# Fitting a minibinder to the helices of an integrase

The chosen site on this site-specific integrase from Enterobacterales poses a problem of mixed chemistry. Its helices present leucines and aromatic rings alongside arginines, glutamines and threonines. A binder must cover the nonpolar surface without depriving the polar groups of partners, whether those are water or its own atoms.

Target sequence: KPPSPEALYLSGLSQTLRQYTTAYLEHLTATNHSPRTVEGYGERLRPFVTWCEERGLTQAAQVSLAVLEAYQRHLHGYRKADGKPLAQGGQLNRLTAIRMLFRWLL

Starting minibinder, 76 residues: MPSLTREELYRRVRSRLSPEAAEAFDEYVEAADSPDSDLDELMRRMDRLGDVLTPEEARIVYALELVFAALYLLRR

The predicted pose of the binder on its target:
Amino acid sequence: KPPSPEALYLSGLSQTLRQYTTAYLEHLTATNHSPRTVEGYGERLRPFVTWCEERGLTQAAQVSLAVLEAYQRHLHGYRKADGKPLAQGGQLNRLTAIRMLFRWLL
Amino acid sequence: MPSLTREELYRRVRSRLSPEAAEAFDEYVEAADSPDSDLDELMRRMDRLGDVLTPEEARIVYALELVFAALYLLRR
Repeated sequence: KPPSPEALYLSGLSQTLRQYTTAYLEHLTATNHSPRTVEGYGERLRPFVTWCEERGLTQAAQVSLAVLEAYQRHLHGYRKADGKPLAQGGQLNRLTAIRMLFRWLL
Repeated sequence: MPSLTREELYRRVRSRLSPEAAEAFDEYVEAADSPDSDLDELMRRMDRLGDVLTPEEARIVYALELVFAALYLLRR
């Protein structure tokens, strides 16, 4: 069973953003979400975690509104391998995945 | 957090959307707030919403997502 939101909150000092993201994806798997859904959330969340880590933001407690605003600007400027920007739905899905992670965690 | 609720933020954002975008936004909100939320359906509704938003409307909706994520962070 995944830890409760309260337990994660009380232990937040000891877990990184990557660890919480992995725990969320395991929770989705354990709660009967399809492999496709879990993979889709992973593809949306892991780039956020990597982007944060590149900036020294390894702990979930370091994510603030300012960090999220910077990430939204990053997504707006992001170019896929084919040189095209993310569609509006693709940008929204990535932000909403982050919201769902924090809703679950907190 | 007594001054702004989730419902108030949804209402403020919705009021700035065209009728078509507002309809898609309502569908998205229903899925996002449902206790029986199907995450696949939520993603499909987000894709439909992204298809109908103007760039100006999309910025407002993106800002809403950031505020919601940040409100969870402030509750600890």

All structures and binding effects here are model predictions, and experiments might show something different. Each variant mutates the binder and is compared with the baseline, the best design up to that point.

## The central faces of binder helices 3 and 4

True or false: compared with the starting design, M43L with E65D changes predicted binding very little.

Prediction: False; binding deteriorates, and the baseline stays. In helix 3, leucine packs against target Y41, R44 and N93, as methionine does. In helix 4, aspartate retains glutamate's hydrogen bond to target T96 and salt bridge to R99, but loses its packing against L92, L95 and T96. Binder D40 also loses a hydrogen bond to target T37. The shorter acid may cover too little surface, though neither mutation can be blamed alone.

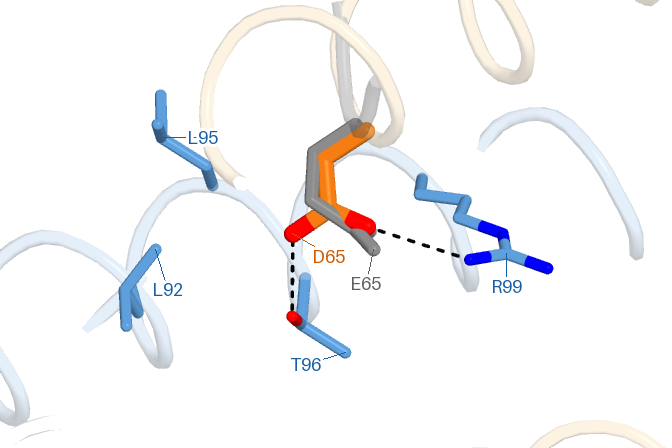
E65D beside target L92, L95, T96 and R99, with the old side chain gray, the new one orange and target residues blue. Only one of the repeated predictions is pictured each time, with dashes for its possible hydrogen bonds; the text follows the consensus of the predictions, so the two can differ.

Is binding expected to be better after M43A, or not?

Prediction: Better, yes, and M43A enters the baseline. Alanine gives up methionine's packing on target Y41 and only grazes R44 and N93. Lost contact does not explain a gain, but methionine may be crowded here, or costly to hold in one conformation.

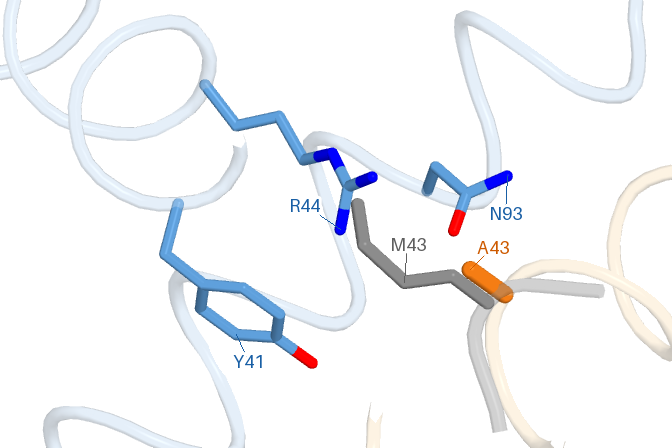
M43A with target Y41, R44 and N93.

Comment on whether A58R favours or disfavours modelled binding.

Prediction: It strongly disfavours binding and is dropped. Binder A58, in helix 4, rests against target Q88. With arginine the complex cannot be placed reliably, so its new contacts are unknown. A space suited to a methyl group probably cannot take a long, charged chain.

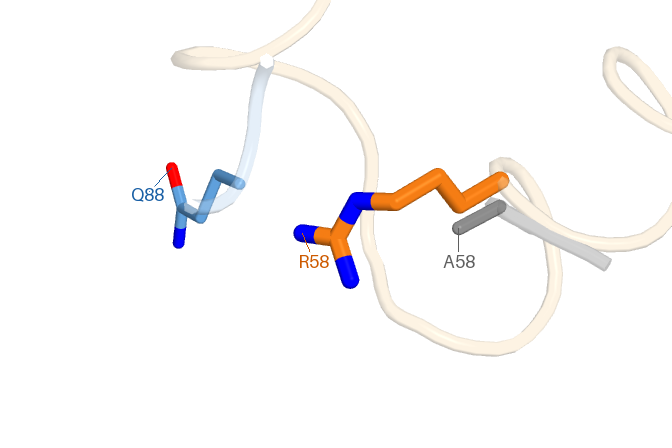
A58R beside target Q88.

## Around target T96 and the neighbouring helix turns

True or false: with E65R, the binder is no longer predicted to bind as well as the baseline.

Prediction: True, it binds far less well, and glutamate stays. Binder E65 packs on target L92 and T96, hydrogen-bonds to T96 and pairs with R99. The variant yields no dependable binding geometry, plausibly because it sets one positive charge against another where a salt bridge is needed.

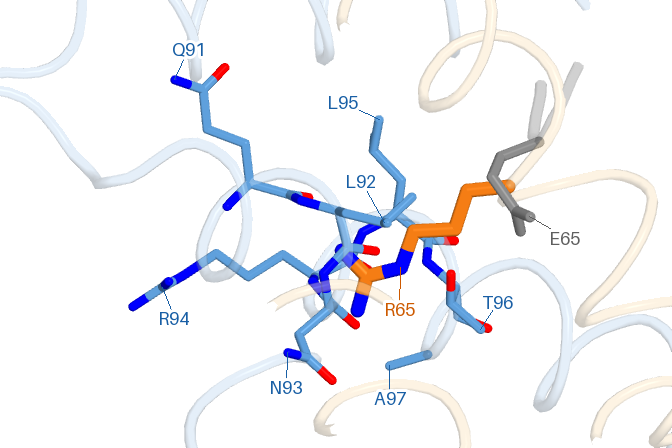
E65R, laid onto the earlier design's pose, near target L92, L95 and T96.

Is modelled complex formation favoured or disfavoured by Y28F?

Prediction: Favoured, so Y28F joins M43A in the baseline. Removing the hydroxyl from this helix 2 residue ends its hydrogen bond to target R99, leaving a ring that lightly brushes T96 and R99. Binder E65 shifts its packing from target T96 to R99. Since that arginine has other polar partners, the hydroxyl may not repay the cost of shedding its water.

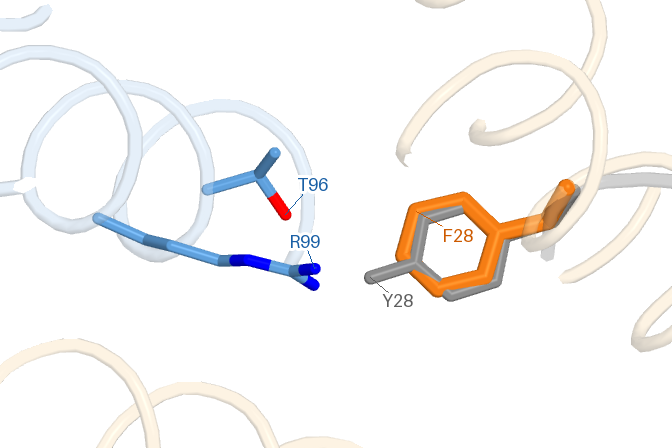
Y28F with target T96 and R99.

True or false: compared with the baseline, Y62M changes predicted binding very little.

Prediction: False; binding deteriorates, and tyrosine stays. From helix 4, binder Y62 lies against target Q72, Q91, L92 and L95 and hydrogen-bonds to the backbone of Q88. Methionine packs on Q88, Q91 and L95, but loses Q72, L92 and the hydrogen bond. Incomplete filling of this space may outweigh a new hydrogen bond between binder S37 and target R103.

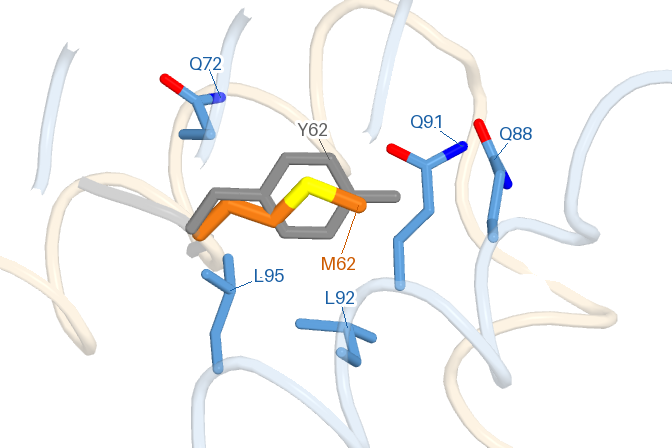
Y62M among target Q72, Q88, Q91, L92 and L95.

Is binding expected to be better after E65L, or not?

Prediction: Not. It is much worse, and the baseline stands. Leucine can form neither the hydrogen bond to target T96 nor the salt bridge to R99, and makes only glancing contact with these residues, L92 and L95. Hydrogen bonds from binder Y10 to target R99 and binder D47 to target N93 also disappear. Despite the nearby leucines, this position seems to need an acid.

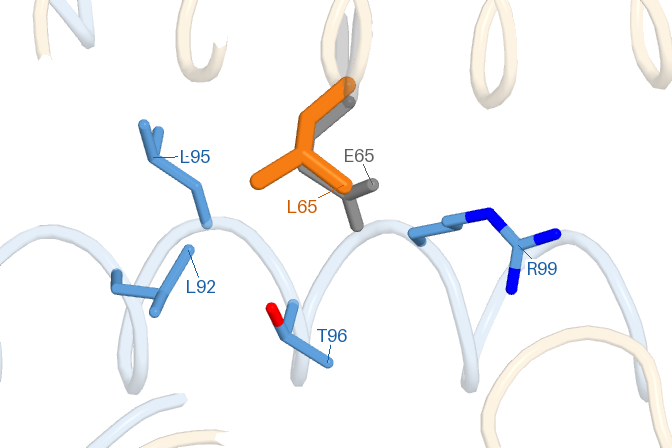
E65L with target L92, L95, T96 and R99.

## The outer parts of the interface

Comment on whether G50H favours or disfavours modelled binding.

Prediction: It strongly disfavours binding and is discarded. Binder G50, late in helix 3, hydrogen-bonds through its backbone to target Q88. With histidine, no trustworthy arrangement of the complex emerges. Glycine probably allows a close approach that a ring obstructs.

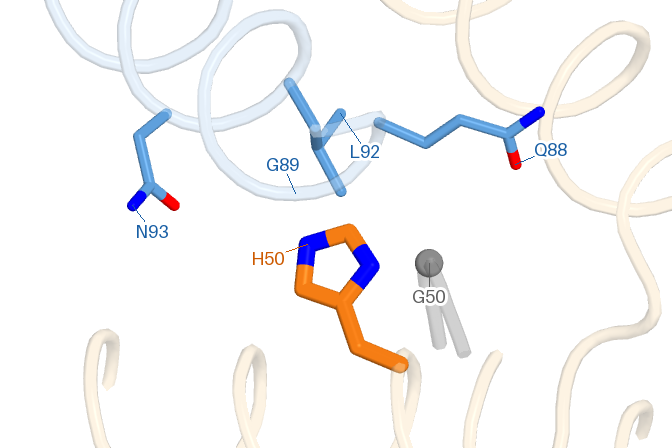
G50H near target Q88, G89, L92 and N93.

True or false: with L73H, the binder is no longer predicted to bind as well as the baseline.

Prediction: False; it binds about as well, and the baseline is unchanged. Near the end of helix 4, leucine packs on target V63, F102 and L106, whereas histidine leans on A61. This edge apparently accepts either arrangement.

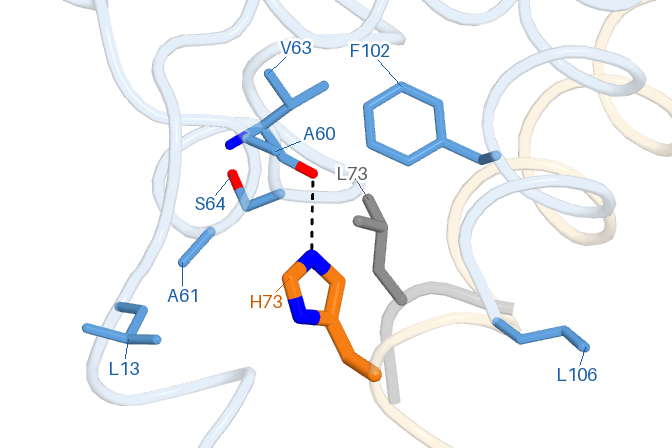
L73H with target A61, V63, F102 and L106.

Is modelled complex formation favoured or disfavoured by D40E?

Prediction: Neither; formation is essentially unaffected, and aspartate stays. Both acids hydrogen-bond to target T37 from early in helix 3, so the extra methylene seems to offer nothing new.

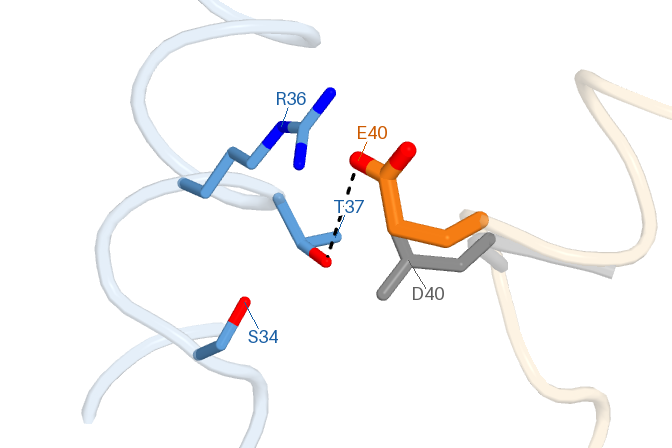
D40E near target S34, R36 and T37.

True or false: compared with the baseline, P55A changes predicted binding very little.

Prediction: True, and proline is retained. At the start of helix 4, proline and alanine both just skim target Q88, leaving little contact to gain or lose.

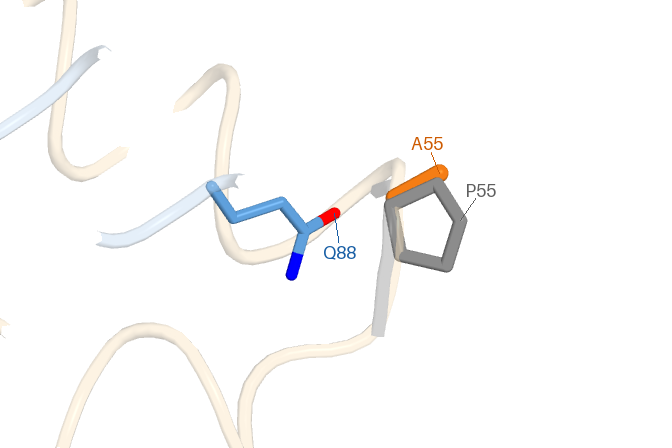
P55A beside target Q88.

Is binding expected to be better after P55D with Y72I, or not?

Prediction: Not. It is far worse, and neither is kept. Aspartate gains a hydrogen bond to target Q88, but the backbone bonds from binder G50 and L53 to Q88 vanish. Further along helix 4, isoleucine keeps tyrosine's packing on target F102, R103 and L106 and adds R99, while binder Y10 loses its hydrogen bond to that arginine. The new contacts may displace better ones, though the two mutations' effects cannot be separated.

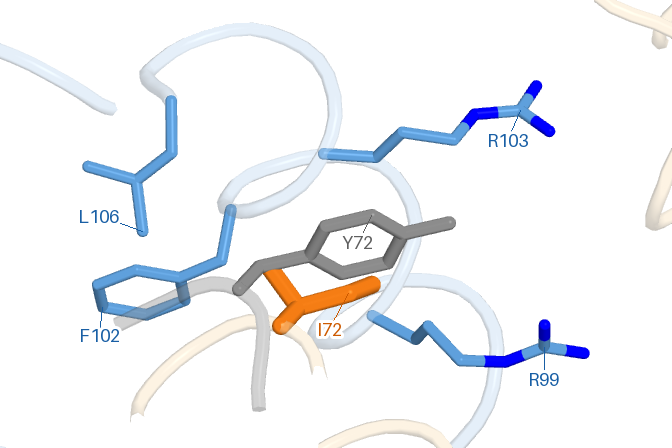
Y72I with target R99, F102, R103 and L106.

## Binder helix 3 against the target

Comment on whether D47N with L49K favours or disfavours modelled binding.

Prediction: The pair strongly disfavours binding and is rejected. In the baseline, binder D47 hydrogen-bonds to target N93 and binder L49 packs on target L92. The variant has no reliably modelled complex. Burying lysine's charge against a leucine could be costly, but removing the acid may matter too.

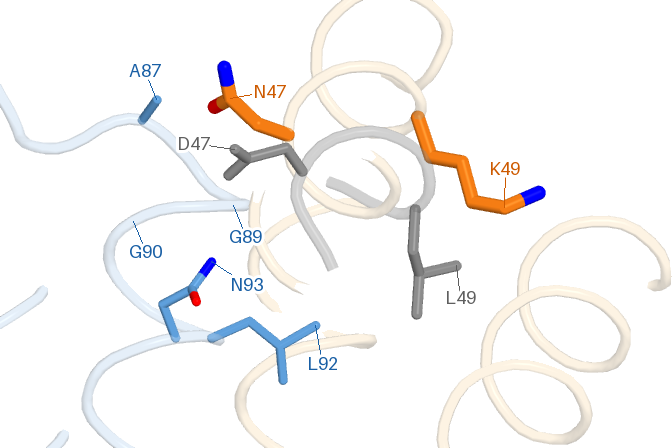
D47N and L49K, laid onto the earlier design's pose, near target G89, L92 and N93.

True or false: with A43L and M46A, the binder is no longer predicted to bind as well as the baseline.

Prediction: False; it binds better now, and both enter the baseline. Leucine restores packing on target Y41, R44 and N93. One turn along, alanine keeps methionine's contact with target L92 and N93 but releases T96, against which binder F28 now packs. Binder L39 gains packing on target M100 and a backbone hydrogen bond to Y41, while binder D40 loses its bond to target T37.

Neither mutation is tested alone. Still, leucine at 43 also appears in the unfavourable first variant, alongside M46 and D65. One reading is that this face of the helix fits best when only one of positions 43 and 46 is bulky.

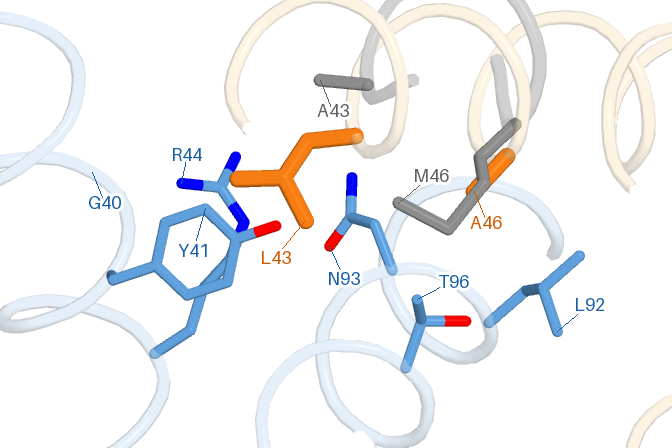
A43L and M46A with target Y41, R44, L92, N93 and T96.

## Binder helix 4 and the end of helix 3

Is modelled complex formation favoured or disfavoured by L66Q?

Prediction: Neither, so leucine stays. Glutamine preserves this helix 4 position's packing on target L68 and E69 but loses Q72 and L95. The partly polar surroundings may explain why an amide is tolerated.

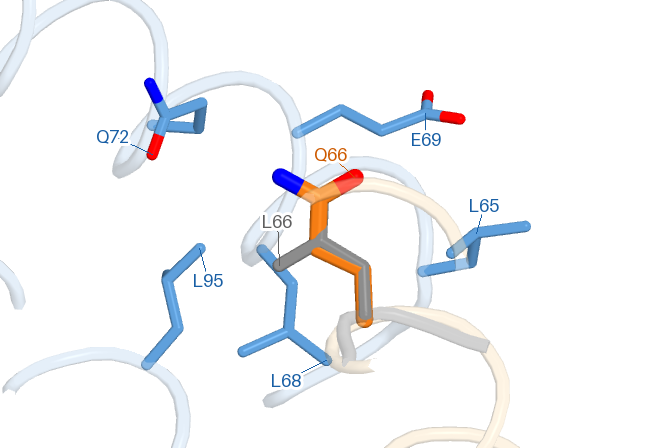
L66Q among target L65, L68, E69, Q72 and L95.

True or false: on the present baseline, Y62M changes predicted binding very little.

Prediction: True, and tyrosine remains. Methionine again lacks the hydrogen bond to the target Q88 backbone, but now reaches Q72 and L92 as well as Q88, Q91 and L95. Fuller packing may be why a mutation that hurts before A43L and M46A is neutral after them.

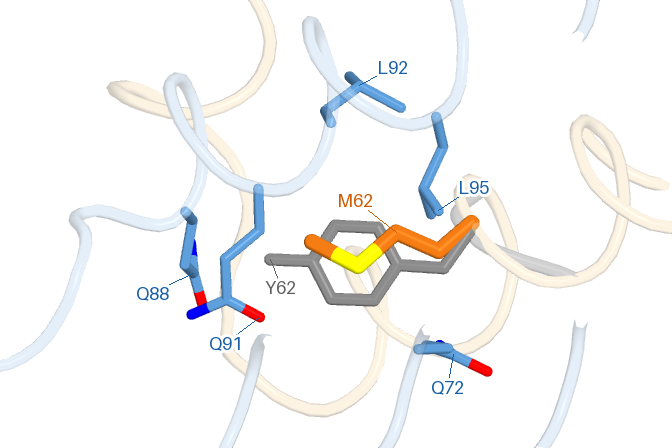
Y62M on the updated baseline, with target Q72, Q88, Q91, L92 and L95.

Is binding expected to be better after R75E, or not?

Prediction: Not better; it is about unchanged, and arginine stays. At the end of helix 4, arginine only grazes target L106, and glutamate makes no lasting contact. Binder L73 also slips off target L106. Charge reversal probably matters little at so peripheral a position.

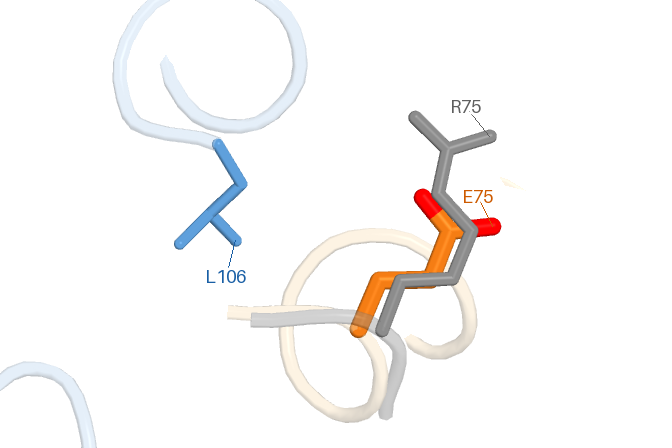
R75E near target L106.

Comment on whether G50D favours or disfavours modelled binding.

Prediction: It disfavours binding, so glycine stays. Aspartate packs on target G89 and L92 and hydrogen-bonds to the L92 backbone. However, glycine's backbone bond to target Q88 is lost, as are the links from binder A58 and Y62 to Q88. As with histidine, an added side chain seems to disturb a close fit.

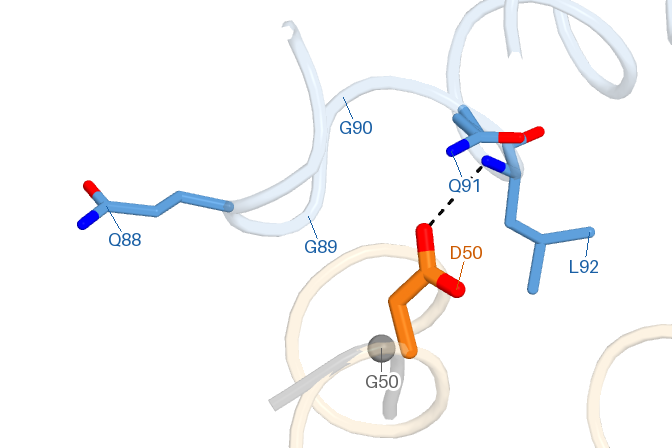
G50D with target Q88, G89 and L92.

## The whole interface

The best design carries Y28F, M43L (reached through alanine) and M46A. It is predicted to bind far better than the starting design, with a confidently modelled interface.

Final sequence: MPSLTREELYRRVRSRLSPEAAEAFDEFVEAADSPDSDLDELLRRADRLGDVLTPEEARIVYALELVFAALYLLRR

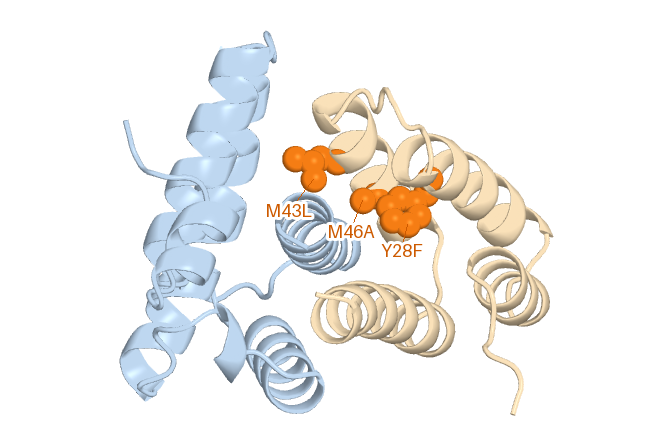
The final complex, with the target pale blue, the binder pale orange and side chains that differ from the start shown as orange spheres.

The predictions favour an acid at binder position 65, facing target T96 and R99. Glutamate serves best among those tried, while leucine and arginine are strongly disfavoured. Binder Y10 and D33 also engage target R99, and phenylalanine is preferred to tyrosine at nearby binder position 28.

Around target Q88, the models favour glycine at binder position 50 and alanine at 58, in an arrangement that preserves backbone hydrogen bonds from binder G50 and L53. Binder position 62 suits a large side chain covering target Q72, Q91, L92 and L95, with tyrosine more dependable than methionine. Along helix 3, the favoured combination is L43 with A46, while D47 and L49 are best left alone. Binder positions 40, 55, 66, 73 and 75 tolerate the single mutations tried, without gain.

The predictions argue against adding bulk near target Q88, removing the acid that faces R99, or trading an established set of hydrogen bonds for a new contact.